Fitting a minibinder to the fluoride channel FluC

The chemical problem at this site on FluC, a fluoride-specific ion channel from Planctomycetota, was a mixed surface. Helices and a glycine-containing loop placed hydrogen-bonding and charged groups right beside greasy ones, so a binder had to cover the nonpolar patches without leaving their polar neighbors stranded. Everything said here about structures and binding comes from computational prediction, with nothing measured.

The target sequence: MNSMNVMNSGLHWLLLACAGAVGTLLRAGCNHLSVRYLGSGFPWATLGVNVLGSFAFGAIIGLSRSRDAMPIAVEKILLVGLLGGFTTFSSFAFQSFEMLENGRPLTGIAYILGTNIATLLAIWGGLRLFGG

The starting 90-residue binder: DRERIRRILERLEEHTGPYSAYLSGLAIRAADGEVSLDEVEDAFDAVAEGEPPDPEDLEDFYDWRFERYADMDAWELNAFARTALRRLLQ

Here is the predicted structure of the unmutated complex.
């Protein structure tokens, strides 16, 4: 029986869960900032976390692959855990649906296209700036 | 009171600036019967005149939102308020 392998596996799952919780709390904080400071005219908090999260994703991949800067386990905790909790597709989808059905459908189309273009450019920018 | 609900819906769509999330929260509470439609309109009028809500009312709103709608940003809360009021018109 190899208890060290079981303990290492359990620690990895715990760290992944904790990183997800931290990411989720950071997103909730951005939502609070939108409630306090940004108003309700456009979903700035959701756009911001998805664009920033995509940039960070690209940056982490770039650092990991070009500089061997971190163990693969740490990379997965950051990408899957932290950034997985920080970004949100479900909020984006709800907002897009609401704009198309009950609001300004042109704004909804622009939000869908703009979010997808901005996040793709953000991940690419992160890769280019940090991947050497 | 369909006319008051329609007026509040119009104001929710037009007012997206300061304290708009707080006003959205009041509209949701009005749709649930927890506050009156007059309280909602008075709050919109006060904000339009530059009067901030009482700090105690703002903290109550932040707690109420956290308990029920913590994952909604300000835009989503406004959209939910509009949906709740539109249901009353049916």
């Amino acid at each position: 029986m190899n208890s060290m392998n079981v303990m290492n596996s359990g620690l990895h799952w715990l760290l992944l869960a904790c990183a997800g919780a931290v990411g989720t709390l950071l997103r909730a904080g951005c939502n609070h900032l939108s409630v306090r400071y940004l108003g309700s005219g456009f979903p700035w908090a959701t756009l911001g976390v998805n664009v920033l999260g995509s940039f960070a994703f690209g940056a982490i991949i770039g650092l990991s692959r070009s500089r061997d800067a971190m163990p693969i386990a740490v990379e997965k905790i950051l990408l899957v855990g932290l950034l997985g909790g920080f970004t949100t597709f479900s909020s984006f989808a709800f907002q897009s649906f609401e704009m198309l059905e009950n609001g300004r459908p042109l704004t909804g189309i622009a939000y869908i296209l703009g979010t997808n273009i901005a996040t793709l450019l953000a991940i690419w920018g992160g890769l280019r700036l940090f991947g050497g | 009171d369909r006319e008051r609900i329609r007026r509040i819906l119009e104001r929710l769509e037009e007012h997206t600036g300061p304290y708009s999330a707080y006003l959205s929260g009041l509209a949701i509470r009005a749709a649930d019967g927890e506050v009156s439609l007059d309280e909602v309109e008075d709050a919109f009028d006060a904000v339009a005149e530059g009067e901030p809500p009482d700090p105690e009312d703002l903290e109550d709103f932040y707690d109420w939102r956290f308990e029920r709608y913590a994952d909604m940003d300000a835009w989503e809360l406004n959209a939910f308020a509009r949906t709740a009021l539109r249901r009353l018109l049916q």

In the starting model, the binder's fourth helix lay against the target's His32, Val35 and Arg36. The following loop reached the target's Asn31 and Thr46, and the fifth helix ran from the target's Ser40 loop to its Gln95 and Glu98. A script chose each substitution, and each mutant was compared with the current lead, initially the starting design.

The first mutant changed Asn78 to Leu. Binding-wise, it was predicted to be impaired. Asn78, in the fifth helix, had rested against the target's Ser40, whereas the mutant could not be placed with confidence. Leucine may have been a poor neighbor for that small polar residue.

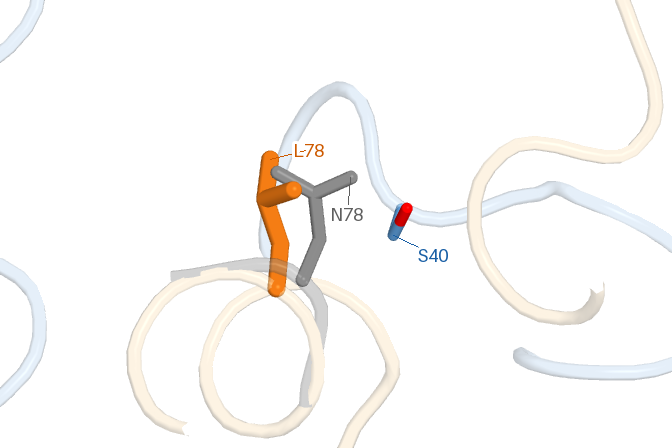
Asn78 to Leu beside the target's Ser40, with the old side chain gray, the new one orange and target residues blue. In every panel, a dashed line is a polar contact in that particular model; only those that persist from model to model count as bonds in the text.

Trp75 to Ala had a binding outlook that was likely negative. From the fifth helix, the tryptophan had spanned the target's Ser40 through Pro43 as well as Gln95, Glu98 and Met99. With alanine, no reliable binding position emerged, presumably because a methyl group could not bridge those two stretches.

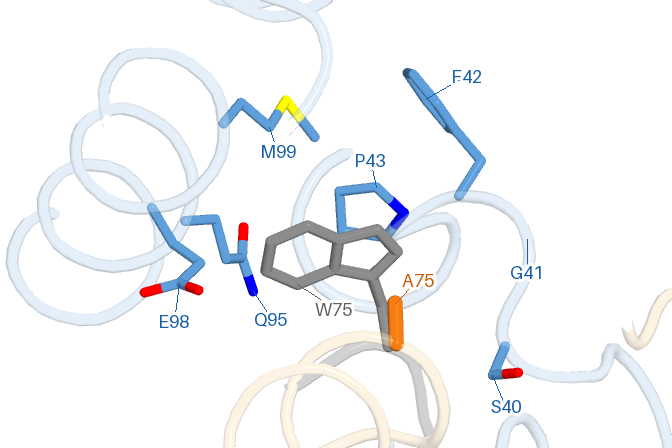
Trp75 to Ala, overlaid on the earlier pose, with the target's Ser40 to Pro43, Gln95, Glu98 and Met99.

The Glu76 to Ser form was predicted to grip the target more tightly. Glutamate, also in the fifth helix, had pressed against the target's Phe94 and Gln95 and hydrogen-bonded to the latter. Serine kept only the hydrogen bond, while the binder's Ala74 gained contact with the target's Gly39. A smaller, neutral partner for the glutamine may have let the helix settle. This mutant became the current lead.

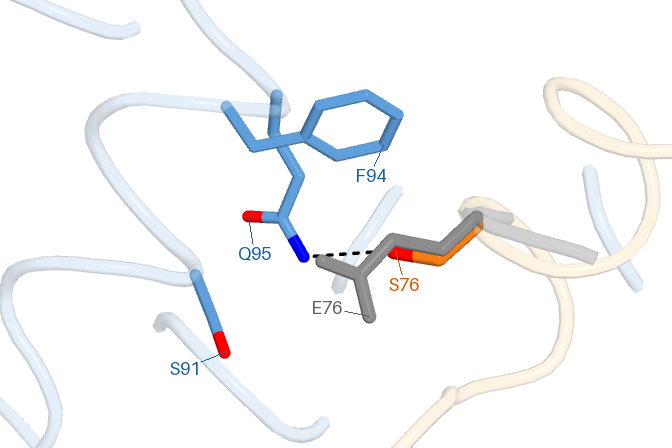
Glu76 to Ser near the target's Ser91, Phe94 and Gln95.

With Trp75 to Phe, predicted binding was essentially unchanged. Phenylalanine covered the same target residues and added Gly41, with small gains and losses elsewhere. Taken with the alanine result, this suggested that a broad aromatic face mattered more than the indole itself. The lead kept tryptophan.

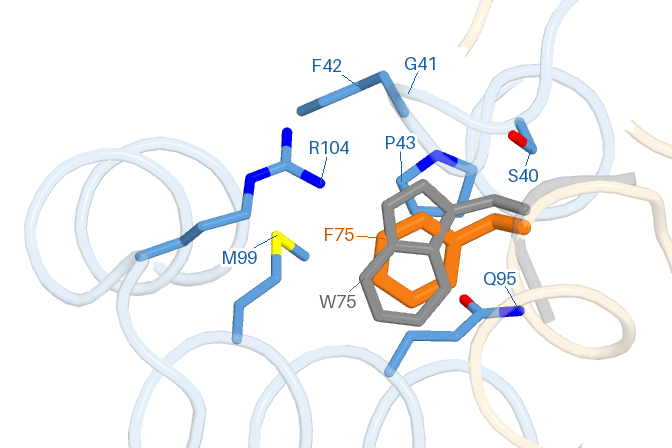
Trp75 to Phe among the target's Ser40 to Pro43, Gln95, Met99 and Arg104.

For Met72 to Lys, the binding outlook was likely neutral. Both side chains at this loop position only grazed the target's Asn31 and Val35, which probably explained why a new charge mattered so little. Methionine stayed.

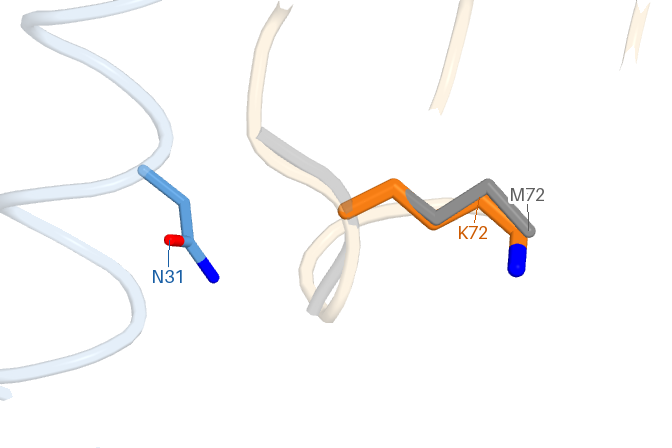
Met72 to Lys near the target's Asn31.

The Asp73 to Leu form was expected to hold the target far less tightly. This loop aspartate had nestled against the target's Asn31, Pro43 and Ala45 and hydrogen-bonded to Thr46. Leucine, similarly branched but unable to accept that bond, left the binder's placement uncertain.

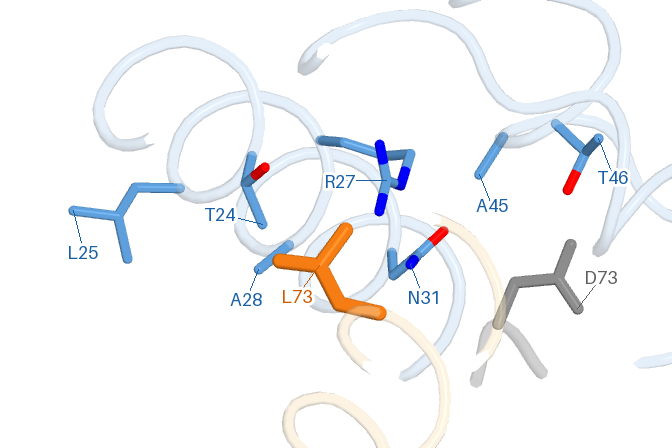
Asp73 to Leu, overlaid on the earlier pose, with target residues including Arg27, Asn31, Ala45 and Thr46.

Asp73 to Gln was also predicted to be severely impaired, again without a trustworthy model of the complex. Glutamine could in principle hydrogen-bond to the target's Thr46, so polarity alone seemed insufficient. The position probably needed aspartate's short reach, its charge, or both.

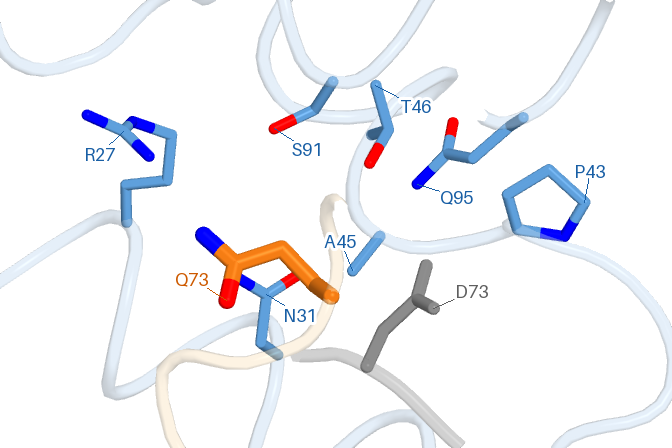
Asp73 to Gln with target residues including Asn31, Pro43, Ala45 and Thr46.

Ser76 to Thr came out as likely neutral for binding. Threonine preserved the hydrogen bond to the target's Gln95 and touched Phe94, as did the binder's Phe80, while the binder's Asp73 lost contact with the target's Pro43. An extra methyl group apparently fitted without adding much, and serine was retained.

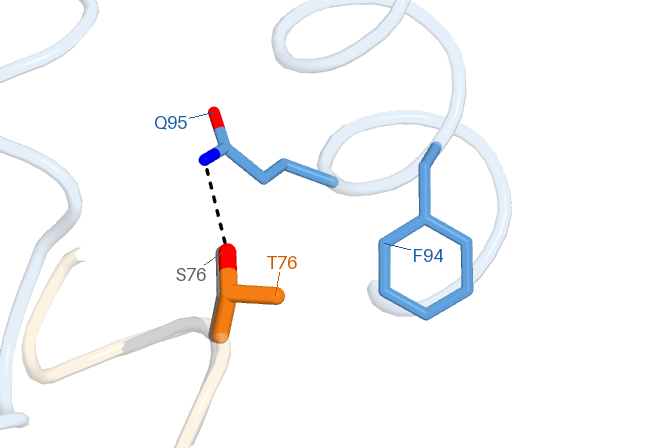
Ser76 to Thr beside the target's Phe94 and Gln95.

The Asp71 to Glu mutant had a much weaker predicted grip. In the current lead, this loop residue had hydrogen-bonded through its backbone to the target's Asn31, and the mutant gave no dependable arrangement. The backbone bond alone did not explain this. Since the charge was conserved, the extra methylene may have disturbed the loop's shape or fit.

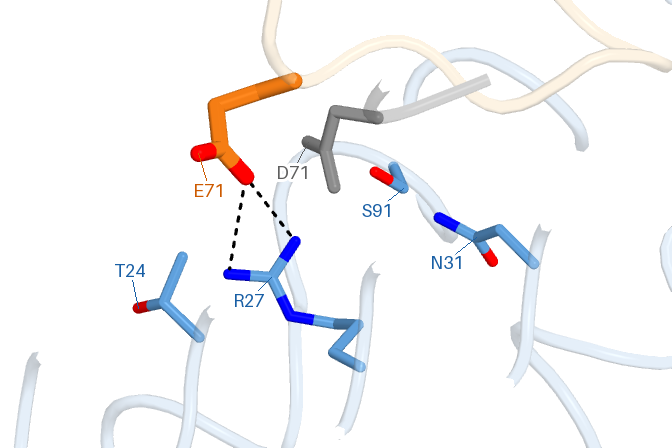
Asp71 to Glu near the target's Thr24, Arg27, Asn31 and Ser91.

Thr16 to His left modelled binding about where it was. Threonine, in an earlier binder loop, had lain against the target's Ser40 and Gly41, with a backbone-to-backbone hydrogen bond to Ser40. Histidine touched both and hydrogen-bonded to the serine's backbone and side chain. That looked like an even trade, and threonine stayed.

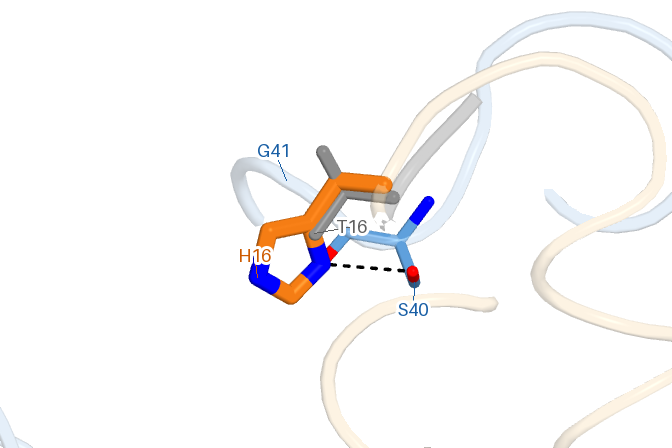
Thr16 to His beside the target's Ser40 and Gly41.

For Ser76 to His, the predicted outlook was strongly negative. Serine had hydrogen-bonded to the target's Gln95, but with histidine the complex could not be modelled convincingly. The ring was probably too bulky for a spot that had accepted serine and threonine.

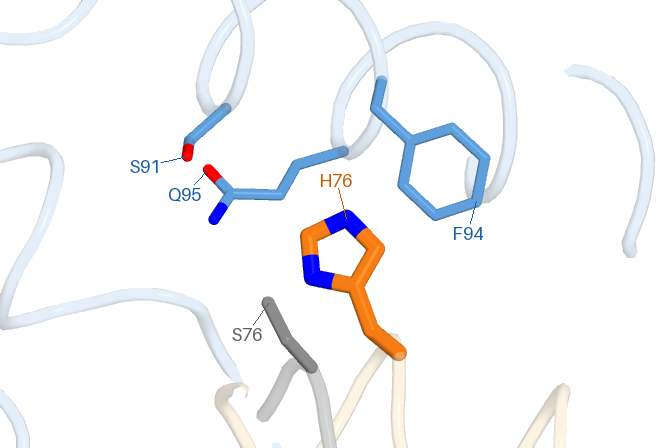
Ser76 to His near the target's Ser91, Phe94 and Gln95.

The Ala79 to Ile form was computed to grip less tightly. Both residues touched the target's Glu98 from the fifth helix. The binder's Trp75 gained contact with the target's Gly41, but its Arg65 lost a hydrogen bond to the target's His32. A larger greasy group beside a carboxylate may have nudged the binder out of position.

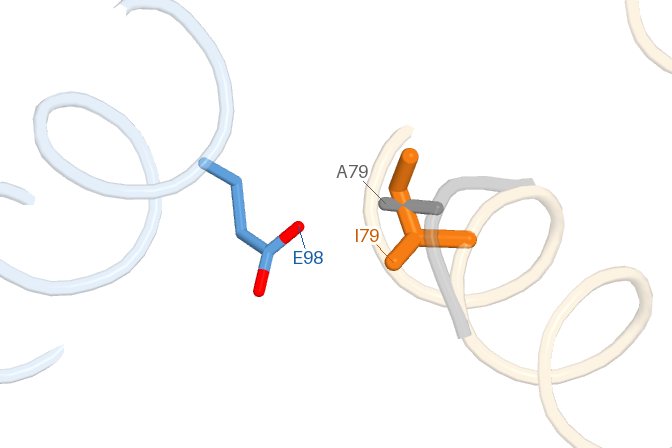
Ala79 to Ile against the target's Glu98.

Binding-wise, Asn78 to Thr was predicted to be impaired. Threonine kept the contact with the target's Ser40 and added a hydrogen bond to it, as did the backbone of the binder's Ala74. However, the binder lost Thr16's backbone bond to that serine, Arg65's bond to the target's His32 and Asp73's contact with the target's Pro43. With leucine also disfavored, asparagine's particular shape and polarity seemed to suit the wider arrangement best.

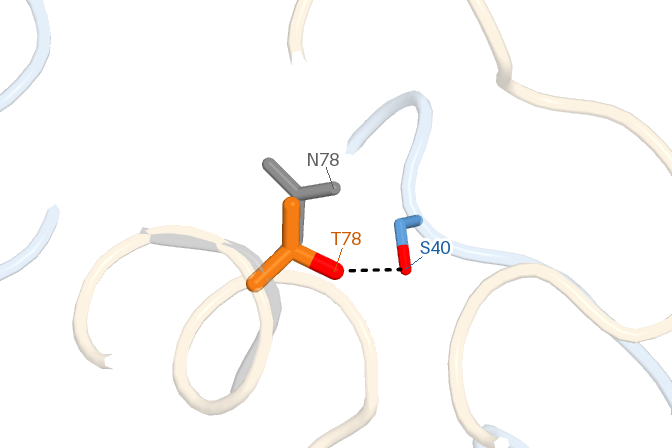
Asn78 to Thr beside the target's Ser40.

Arg65 to His had a likely positive binding outlook. In the fourth helix, arginine had hydrogen-bonded to the target's His32 and leaned on Val35. Histidine lay against Asn31, His32 and Val35 together, and the binder's Trp75 gained contact with the target's Gly41. A compact ring may have fitted this partly polar patch better than a long, flexible cation. This mutant became the current lead.

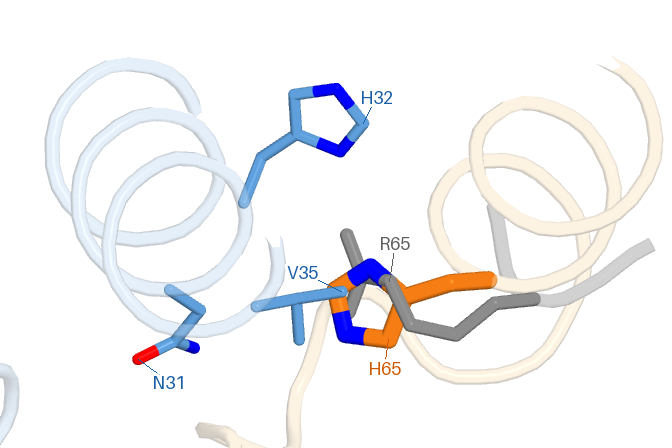
Arg65 to His against the target's Asn31, His32 and Val35.

The Phe66 to Leu form was predicted to grip more tightly. Both side chains sat against the target's His32 from the fourth helix, so the contacts offered no clear explanation. Leucine may simply have fitted more easily beside the binder's new His65. The substitution was carried forward into the current lead.

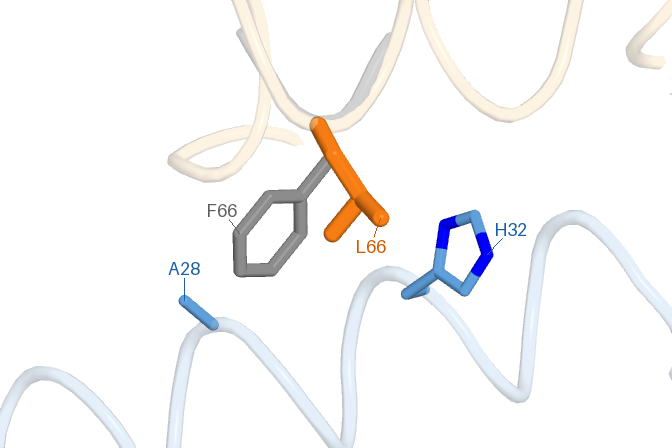
Phe66 to Leu near the target's Ala28 and His32.

Ser76 to Glu, which restored the starting residue, was predicted to impair binding severely. Glutamate kept the hydrogen bond to the target's Gln95 and pressed against that residue, but the binder's Thr16 lost its backbone bond to the target's Ser40. As with histidine, a larger side chain seemed to interfere with seating the binder. Serine stayed.

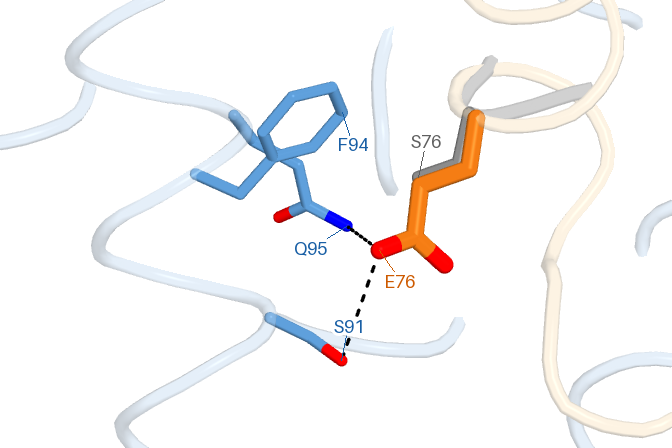
Ser76 to Glu near the target's Ser91, Phe94 and Gln95.

The best design overall combined Glu76 to Ser, Arg65 to His and Phe66 to Leu. Its predicted binding was far better than the starting design's, and its interface was modelled with confidence.

The final sequence: DRERIRRILERLEEHTGPYSAYLSGLAIRAADGEVSLDEVEDAFDAVAEGEPPDPEDLEDFYDWHLERYADMDAWSLNAFARTALRRLLQ

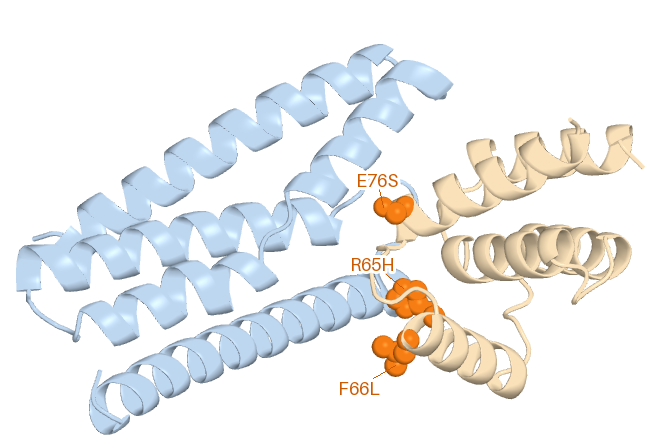
The final complex, with the target pale blue, the binder pale orange and the side chains that differ from the start as orange spheres.

For this target, the predictions favored a binder with an aromatic residue at 75, tryptophan or phenylalanine, bridging the target's Ser40 loop and its Gln95 to Met99 stretch. They favored aspartate at binder positions 71 and 73, by the target's Asn31 and Thr46, and a small hydroxyl side chain at 76 for the target's Gln95. Asparagine at binder position 78 and alanine at 79 beat the alternatives tried, while histidine at 65 and leucine at 66 suited the target's His32 patch. Binder positions 16 and 72 each tolerated a substitution. In the final model, the binder's Ser20 also hydrogen-bonded to the target's Ser40, its Ala21, Phe61 and Tyr62 covered the target's Val35, and its Glu59 formed a salt bridge with the target's Arg36, though none of these positions was varied.

The predictions argued against stripping the ring from binder position 75, replacing either loop aspartate even with a close relative, or adding much bulk at 76 or 79. An extra local hydrogen bond or contact was no guarantee of better predicted binding, especially when bonds elsewhere were lost.